**How a small helical binder meets the surface of a hemerythrin**

The target is a hemerythrin from Clostridiaceae, and the binder covers a stretch of its surface where one helix ends, a short loop follows, and a second helix begins. This patch is mixed in character. Leucines and a valine offer greasy ground, the loop exposes backbone that can take part in hydrogen bonds, and arginines and lysines give much of the helical surface a positive charge. A partner for such a surface has to satisfy both its oily and its charged parts. The structures described here and the verdicts on binding were all computed, none was measured, and whether any of these designs really binds is unknown.

Target, the hemerythrin chain: MIKWDEKFSCGIEVFDKQHQKLFEMIQQLHEEILKHKDNLYDNYDTINSIIAELKGYTLEHFKEEEEKMRQYGYSELLHHRVEHKKFIDKVQQLTKKDIDVDQIGITIEIVDFIASWIGNHILKTDMKYSEFLRQQGVQ

Starting binder, a chain of 66 residues: MSELERAVNERISAQIFEEYLAVIAEDDPEEYRRLYEIYKRLRHDPEALRAAAKRMYARYVERARQ

This is the structural model for those sequences.
């Protein structure tokens, strides 16, 4: 599972803390799935609650990033918002499948997707806007 | 230039513009409607559509600064 490392630091304190929190929530979800892998059906409400919390935190984090980008006139704001929207839409699509299909397989797929996407997004796309914000004096 | 290569370019250009439209539709329905009419006229001309996307992008960023 993905773990925080200095390579993920974007140099903006509030967003680094939020990114660390995201990694913690992803790890918590992964651990709860493994803890209950032989009885996921009876623990489905707990797992879905953690997924919902992670989704909610991610939405708020994205809104704060987009607001900071807007405030400083970041030229790639529209592209960044497109990436955020595509991620949220994909997570919503996957959680709907969890109702209609193999719950264990879908739950693992959701965690893997979220972890992979968040890690890549931070390393590639978030670094671009954070470099811009740092040039504007944002810490 | 091959017909397949041209069709692929048209699809990529249209997809990019459509993705931008989806975001703008959430924030500014009037701007979405204006841009959708532009999209309809230009969707078969990848160079024109890419140029329009660049102008749309610049306008979006400028308006978002308010």

In the starting model, helix 1 and helix 3 of the binder made nearly all the contact. On helix 1, Glu19 paired its charge with the target's Lys86, Glu26 did so with Arg81 and Lys85, and Asp27 with Arg81, while Tyr20 and Val23 lay against the target's Leu78 and Val82. On helix 3, Tyr57 bonded to the loop and the start of the target's second helix, Tyr60 covered Leu77 and Leu78, and Val61 and Ala64 sat nearer the loop and Arg70.

The first candidate carried three swaps: leucine in place of Val23, arginine in place of Tyr60 and leucine in place of Val61. With these made, binding of this binder to the target would probably be badly compromised. Val23 had rested on the target's Leu78, Arg81 and Val82, Tyr60 had covered Leu77 and Leu78 and hydrogen-bonded to Arg81, and Val61 had touched Ser75. The model gave no trustworthy arrangement for the new complex, so the replacement contacts cannot be read. One likely factor is that Arg60 brought a positive charge towards Arg81, which is also positive. The starting design remained the one to beat.

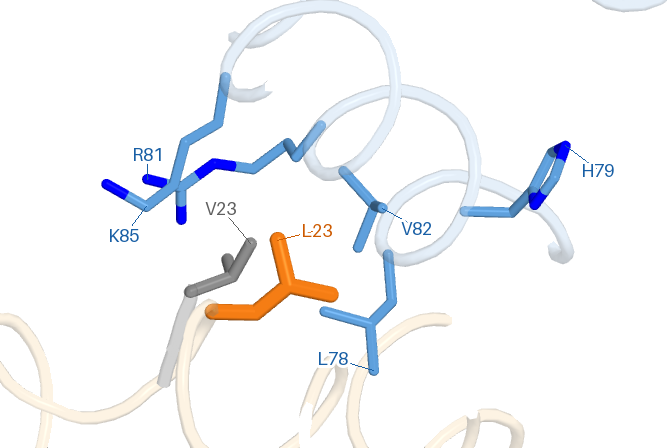
Leucine in place of Val23, laid onto the earlier design's pose, near target residues Leu78, His79, Arg81, Val82 and Lys85; the old side chain is gray, the new one orange and the target blue. Here and below, any dashes link polar atoms that lie close in one sampled model; the text follows the consensus of the predictions, so the two can differ.

The next candidate, again built on the starting design, put leucine in place of Glu19, proline in place of Tyr20 and threonine in place of Asp27. Against the best design so far, this set likely loses on binding, and by a wide margin. Glu19 had held a salt bridge with the target's Lys86, Tyr20 had lain on Leu78 and Val82, and Asp27 had paired with Arg81. The altered complex could not be placed with confidence. Proline fits poorly inside a helix, so Pro20 may have disturbed helix 1 itself. None of the swaps was kept.

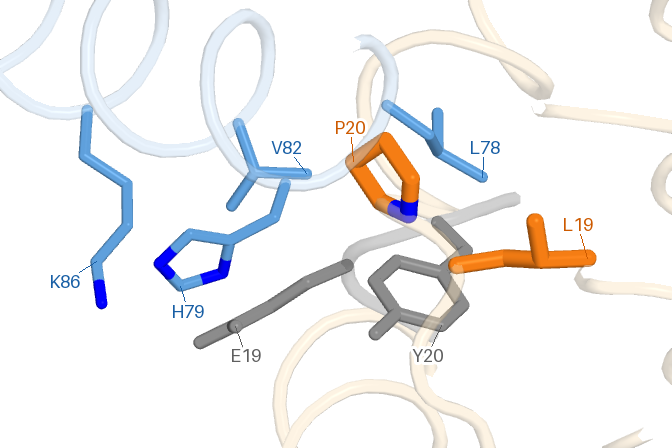
Leucine in place of Glu19 and proline in place of Tyr20, laid onto the earlier design's pose, near target residues Leu78, His79, Val82 and Lys86.

A further candidate combined leucine in place of Val23, methionine in place of Tyr57 and glutamine in place of Tyr60. This variant binds the target worse, probably, though the drop was plain rather than large. Tyr57 had bonded to the backbone of the target's Ser75, Glu76 and His79 and to the side chain of Glu76, and Tyr60 had bonded to Arg81. No dependable new contacts emerged. Methionine's side chain is a poor hydrogen-bonding partner, which may have cost the binder its hold on the loop. The starting design stood.

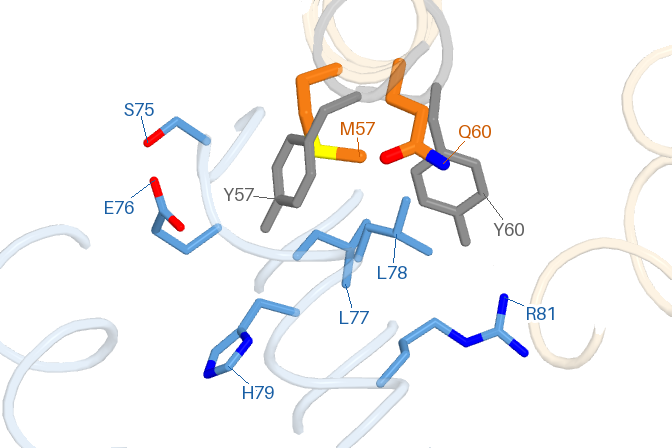
Methionine in place of Tyr57 and glutamine in place of Tyr60, laid onto the earlier design's pose, near target residues Ser75, Glu76, Leu77, Leu78, His79 and Arg81.

Isoleucine in place of Glu19, arginine in place of Tyr57 and leucine in place of Val61 made up the following candidate. If these swaps were made, binding would probably be compromised, again by a plain amount. They fell on the charged contact with the target's Lys86, the bonds to the loop, and the small contact with Ser75. The model left the new arrangement uncertain. Isoleucine has no charge to offer Lys86, a probable part of the loss, but the three effects cannot be separated. The best design so far was unchanged.

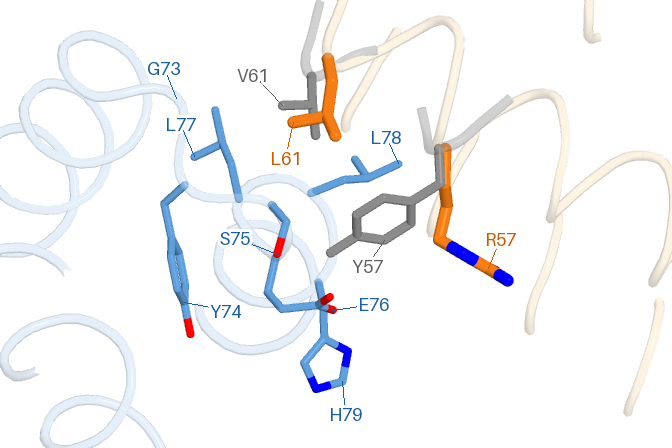
Arginine in place of Tyr57 and leucine in place of Val61, near target residues Gly73, Tyr74, Ser75, Glu76, Leu77, Leu78 and His79.

Another candidate took phenylalanine in place of Tyr20, serine in place of Asp27 and arginine in place of Tyr60. Against the best design so far, it likely loses on binding, heavily. Tyr20 had lain on the target's Leu78 and Val82, Asp27 had paired with Arg81, and Tyr60 had covered the leucines while bonding to Arg81. The model offered no reliable view of what replaced these. As before, an arginine at position 60 probably sat badly beside the like charge of Arg81. The starting design was retained.

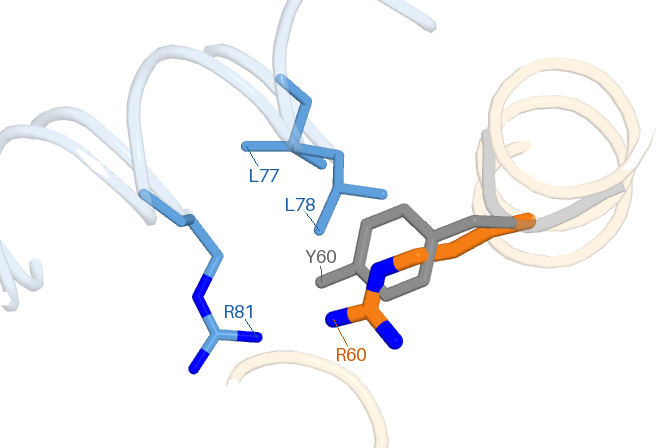
Arginine in place of Tyr60, laid onto the earlier design's pose, near target residues Leu77, Leu78 and Arg81.

The candidate after that brought glutamic acid in place of Asp27, lysine in place of Arg43 and glutamine in place of Tyr57. This variant binds the target far better, probably. Glu27 kept the salt bridge with the target's Arg81, and position 43, on helix 2, touched nothing on the target before or after. Gln57 still rested on Glu76 and Leu78 and bonded to the backbone of His79, but gave up the bonds to the backbone of Ser75 and Glu76. Elsewhere, Tyr20 came to rest on His79 and Tyr60 on Arg81, while Glu26 lost its pairing with Arg81. These modest exchanges do not explain so large a gain. All three swaps were carried forward.

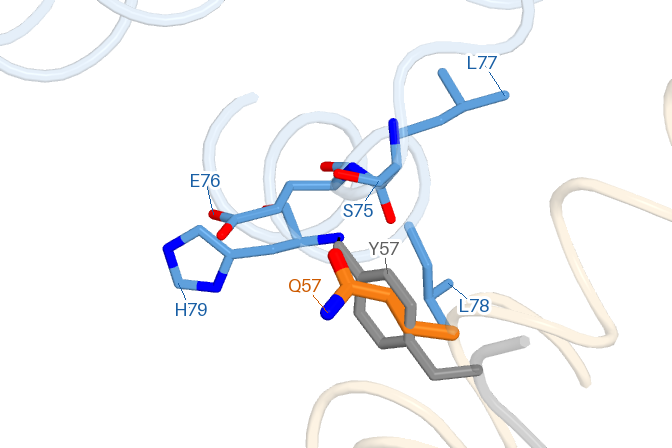
Glutamine in place of Tyr57, near target residues Ser75, Glu76, Leu77, Leu78 and His79.

On this new footing, a candidate placed tryptophan in place of Glu27, phenylalanine in place of Tyr39 and isoleucine in place of Ala53. With these made, binding would probably be improved, by a plain step. Trp27 gave up the salt bridge and only grazed the target's Arg81, while positions 39 and 53 had no steady contact with the target in either form. Other residues gained: Tyr20 formed a hydrogen bond with His79, Ala22 lay on Lys85 and Met56 reached Leu78, though Glu19 drew off Val82. Those gains may account for the improvement, but which swap produced them is unresolved. All three joined the best design so far.

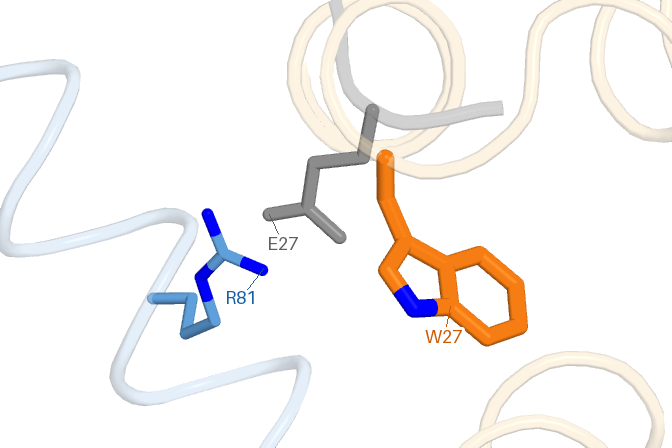
Tryptophan in place of Glu27, near target residue Arg81.

Next came tyrosine in place of Glu19, valine in place of Ala22 and arginine in place of Gln66. Against the best design so far, this trio likely loses on binding, by a wide margin. Tyr19 lay on the target's Lys85 and Lys86 and hydrogen-bonded to Asp89, but the salt bridge with Lys86 was gone. Val22 stayed on Lys85, and Arg66 lost a faint touch on Arg70. Glu26 also lost its salt bridge with Lys85, though Trp27 now lay on Arg81. The loss of negative charge opposite the lysines is the likeliest reason. The swaps were dropped.

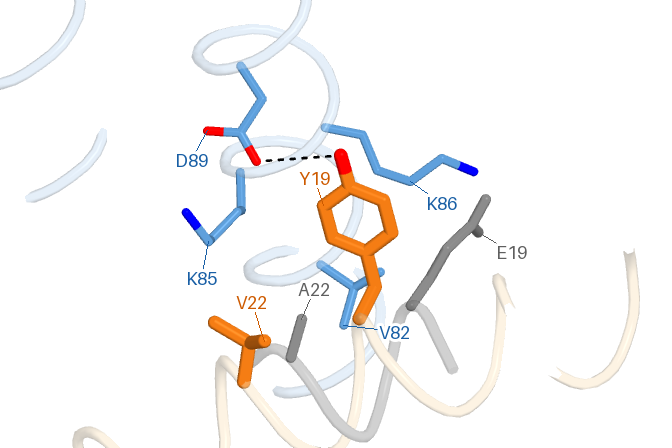
Tyrosine in place of Glu19 and valine in place of Ala22, near target residues Val82, Lys85, Lys86 and Asp89.

A candidate with glutamine in place of Ala22, tryptophan in place of Glu26 and glutamic acid in place of Gln66 followed. This variant binds the target much worse, probably. Ala22 had lain on the target's Lys85 and Glu26 had formed a salt bridge with it; their replacements merely brushed that lysine. Glu66 had no lasting contact. Tryptophan carries no charge to match Lys85, which probably hurt. The best design so far did not change.

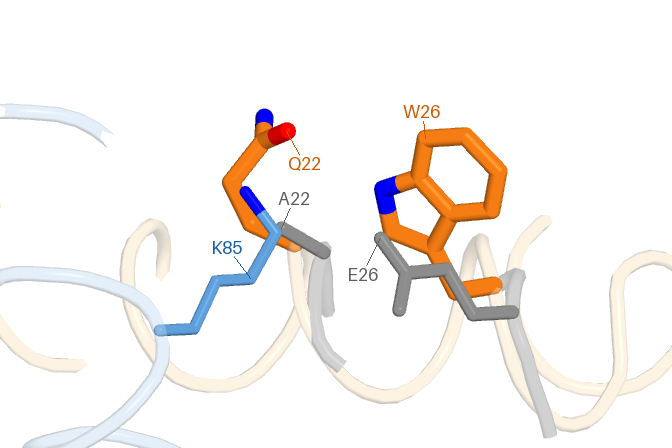
Glutamine in place of Ala22 and tryptophan in place of Glu26, near target residue Lys85.

Lysine in place of Glu19, arginine in place of Val61 and glutamic acid in place of Gln66 were then tried together. If made, they would probably leave binding severely compromised. Both charged newcomers found partners, Lys19 in the target's Asp89 and Arg61 in Glu76. Yet the whole binder shifted, Val61's contacts with Gly73 and Tyr74 were lost, and Tyr20 left His79 while Ala22 and Val23 left Lys85. Lys19 also faced the like charge of Lys86, a probable cost that the new salt bridges did not repay. Nothing was carried over.

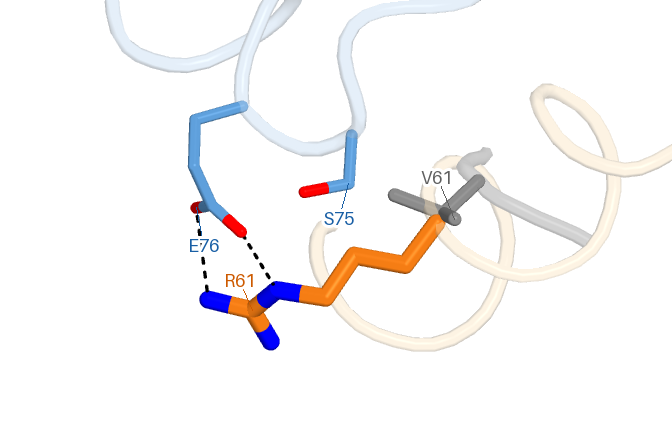
Arginine in place of Val61, with the old binder laid onto the new pose, near target residues Ser75 and Glu76.

The candidate that came next held glutamine in place of Glu19, glutamine in place of Tyr60 and tryptophan in place of Ala64. Against the best design so far, it likely loses on binding, and badly. Gln19 still touched the target's Lys86 but without the salt bridge. Gln60 scarcely met Leu78, where Tyr60 had covered both leucines and Arg81 and bonded to the arginine. Trp64 spread over Arg70, Leu77 and Leu78, but the backbone hydrogen bond from position 64 to Arg70 disappeared. Glutamine lacks the aromatic surface of tyrosine, and Trp64 apparently did not make up for it. The earlier design held.

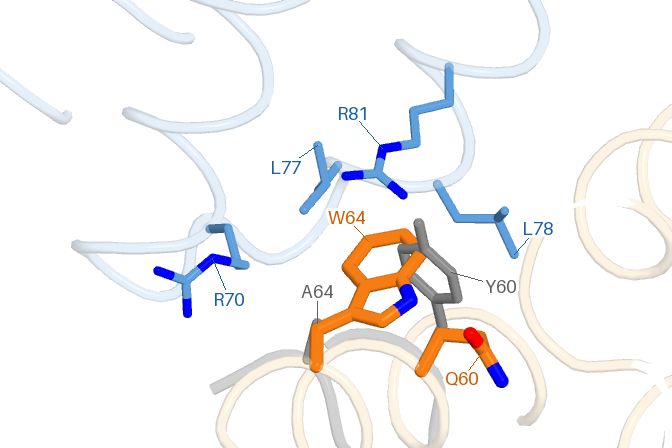
Glutamine in place of Tyr60 and tryptophan in place of Ala64, near target residues Arg70, Leu77, Leu78 and Arg81.

Tyrosine in place of Ala22, tryptophan in place of Glu26 and arginine in place of Met56 formed another candidate. This variant binds the target far worse, probably. Ala22 and Glu26 had both met the target's Lys85, the latter through a salt bridge, and Met56 had rested on Leu78. The new complex was too uncertain to read. Removing the charge of Glu26 and putting a charged side chain near a greasy leucine are both plausible causes. The swaps were set aside.

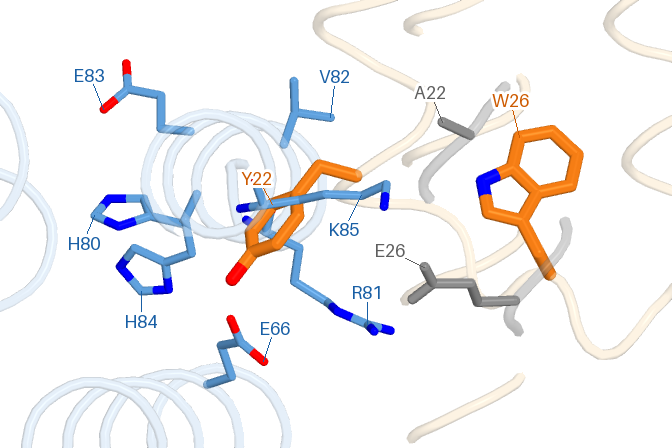
Tyrosine in place of Ala22 and tryptophan in place of Glu26, laid onto the earlier design's pose, near target residues Glu66, His80, Arg81, Val82, Glu83, His84 and Lys85.

Then phenylalanine in place of Glu19, isoleucine in place of Val23 and arginine in place of Tyr60 were combined. With these made, binding would probably be greatly compromised. Glu19 had paired with the target's Lys86, Val23 had nestled among Leu78, Arg81, Val82 and Lys85, and Tyr60 had served both the leucines and Arg81. Their replacements could not be placed reliably. Phe19 had no charge for Lys86, and Arg60 repeated the clash of like charges with Arg81, so either may have contributed. The best design so far remained in place.

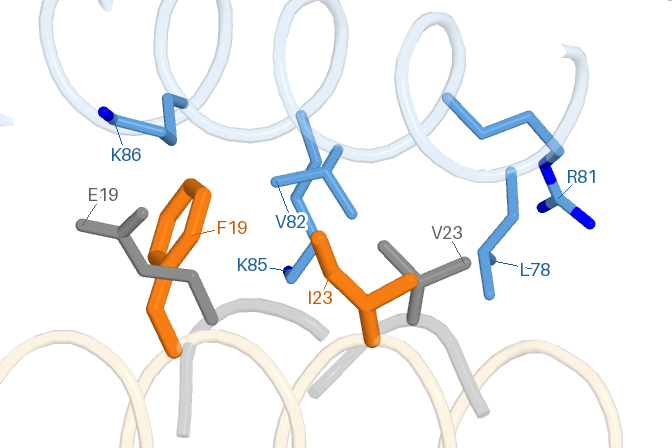
Phenylalanine in place of Glu19 and isoleucine in place of Val23, laid onto the earlier design's pose, near target residues Leu78, Arg81, Val82, Lys85 and Lys86.

Arginine in place of Glu19, arginine in place of Tyr20 and alanine in place of Glu26 altered helix 1 alone. Against the best design so far, this candidate likely loses on binding, by a large margin. The two acids had paired with the target's Lys86 and Lys85, and Tyr20 had lain on Leu78, His79 and Val82 with a hydrogen bond to His79. The model did not settle on a credible complex. Trading negative for positive charge opposite lysines probably drove the partners apart. None of it was kept.

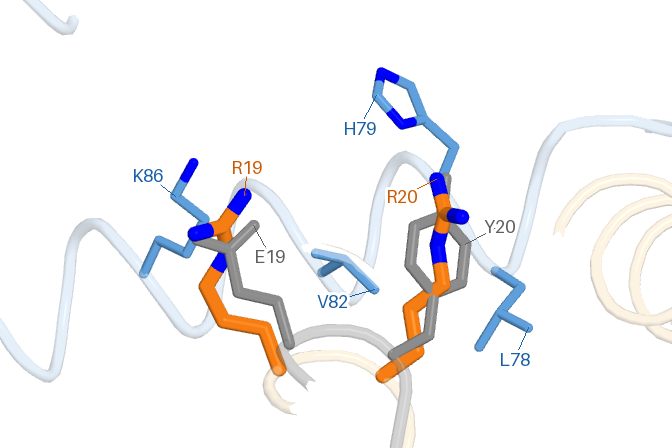
Arginine in place of Glu19 and arginine in place of Tyr20, laid onto the earlier design's pose, near target residues Leu78, His79, Val82 and Lys86.

A different mixture used leucine in place of Tyr20, leucine in place of Val61 and methionine in place of Arg65. This variant binds the target much worse, probably. Leu20 kept only the target's Leu78, losing His79 and Val82. Leu61 held Gly73 and Tyr74 and gained Leu77 but left Ser75, and Met65 stayed on Gly73. Met56 also lost Leu78, and Gln57 its bond to the backbone of His79. Leucine cannot make the side-chain hydrogen bond that Tyr20 had with His79, a likely part of the cost. The design before it was kept.

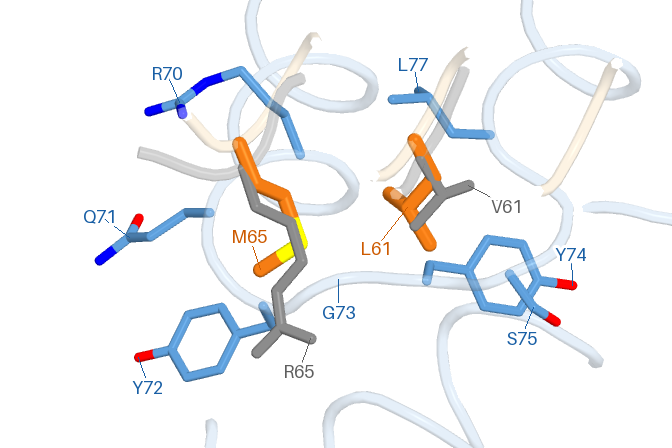
Leucine in place of Val61 and methionine in place of Arg65, near target residues Arg70, Gln71, Tyr72, Gly73, Tyr74, Ser75 and Leu77.

Valine in place of Glu19, aspartic acid in place of Ala22 and leucine in place of Val61 made one more candidate. If these swaps were made, binding would probably be strongly compromised. Val19 touched the target's Val82 and Lys86 but lost the salt bridge, Asp22 still lay on Lys85, and Leu61 kept the same loop neighbors as Val61. The missing charge at position 19 is the clearest change, though it may not account for the whole drop. The swaps were not adopted.

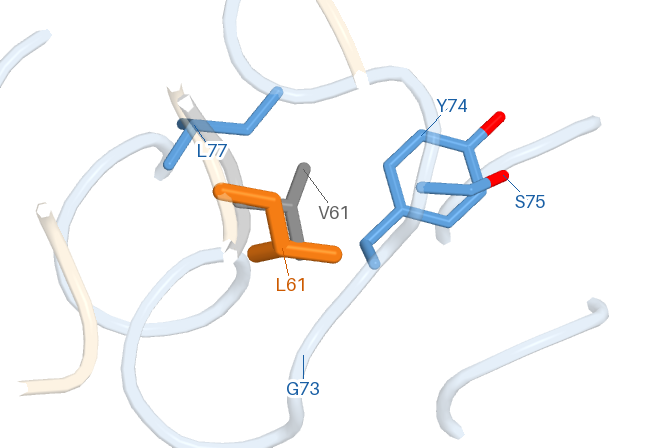
Leucine in place of Val61, near target residues Gly73, Tyr74, Ser75 and Leu77.

The overall best was therefore the design with tryptophan at 27, phenylalanine at 39, lysine at 43, isoleucine at 53 and glutamine at 57, predicted to bind far better than the start.

Best design, full binder chain: MSELERAVNERISAQIFEEYLAVIAEWDPEEYRRLYEIFKRLKHDPEALRAAIKRMQARYVERARQ

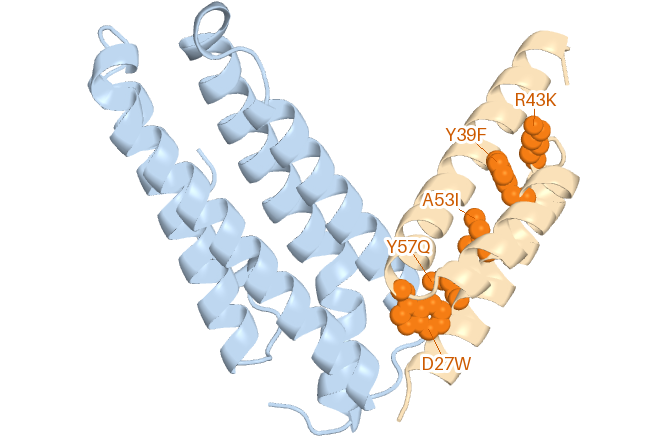
The whole final complex, with the target pale blue, the binder pale orange and the side chains that differ from the start shown as orange spheres.

What this target wants, as far as the predictions go, is a binder with acids facing its lysines and aromatic and small greasy side chains over its leucines. Every swap was tested in company, so these lessons describe tendencies, not the proven effect of any one residue. At position 19 the predictions favor glutamic acid, opposite Lys86: greasy, aromatic, neutral polar and positive replacements all appeared in losing sets. Glutamic acid at 26, opposite Lys85, looks similarly worth keeping. Position 27 is more forgiving, since tryptophan replaced an acid there within a winning set.

Tyrosine is favored at 20, where it meets Leu78, His79 and Val82, and at 60, where it covers Leu77 and Leu78 and bonds to Arg81. Arginine at 60 is best avoided, and glutamine fared no better in the sets that held it. Valine seems to suit 23 and 61, as even closely related leucine or isoleucine came only with losses. Alanine at 22 is the safer choice beside Lys85. At 57, glutamine arrived with a large predicted gain, whereas methionine and arginine came with losses, so a side chain able to bond to the backbone of His79 is a sensible choice. Near the loop, the small Ala64 with its backbone bond to Arg70 is favored over tryptophan, on the evidence of a single mixed set. Above all, the predictions warn against positive charge facing the target's arginines and lysines, and against assuming that a new contact will repay the loss of an old one.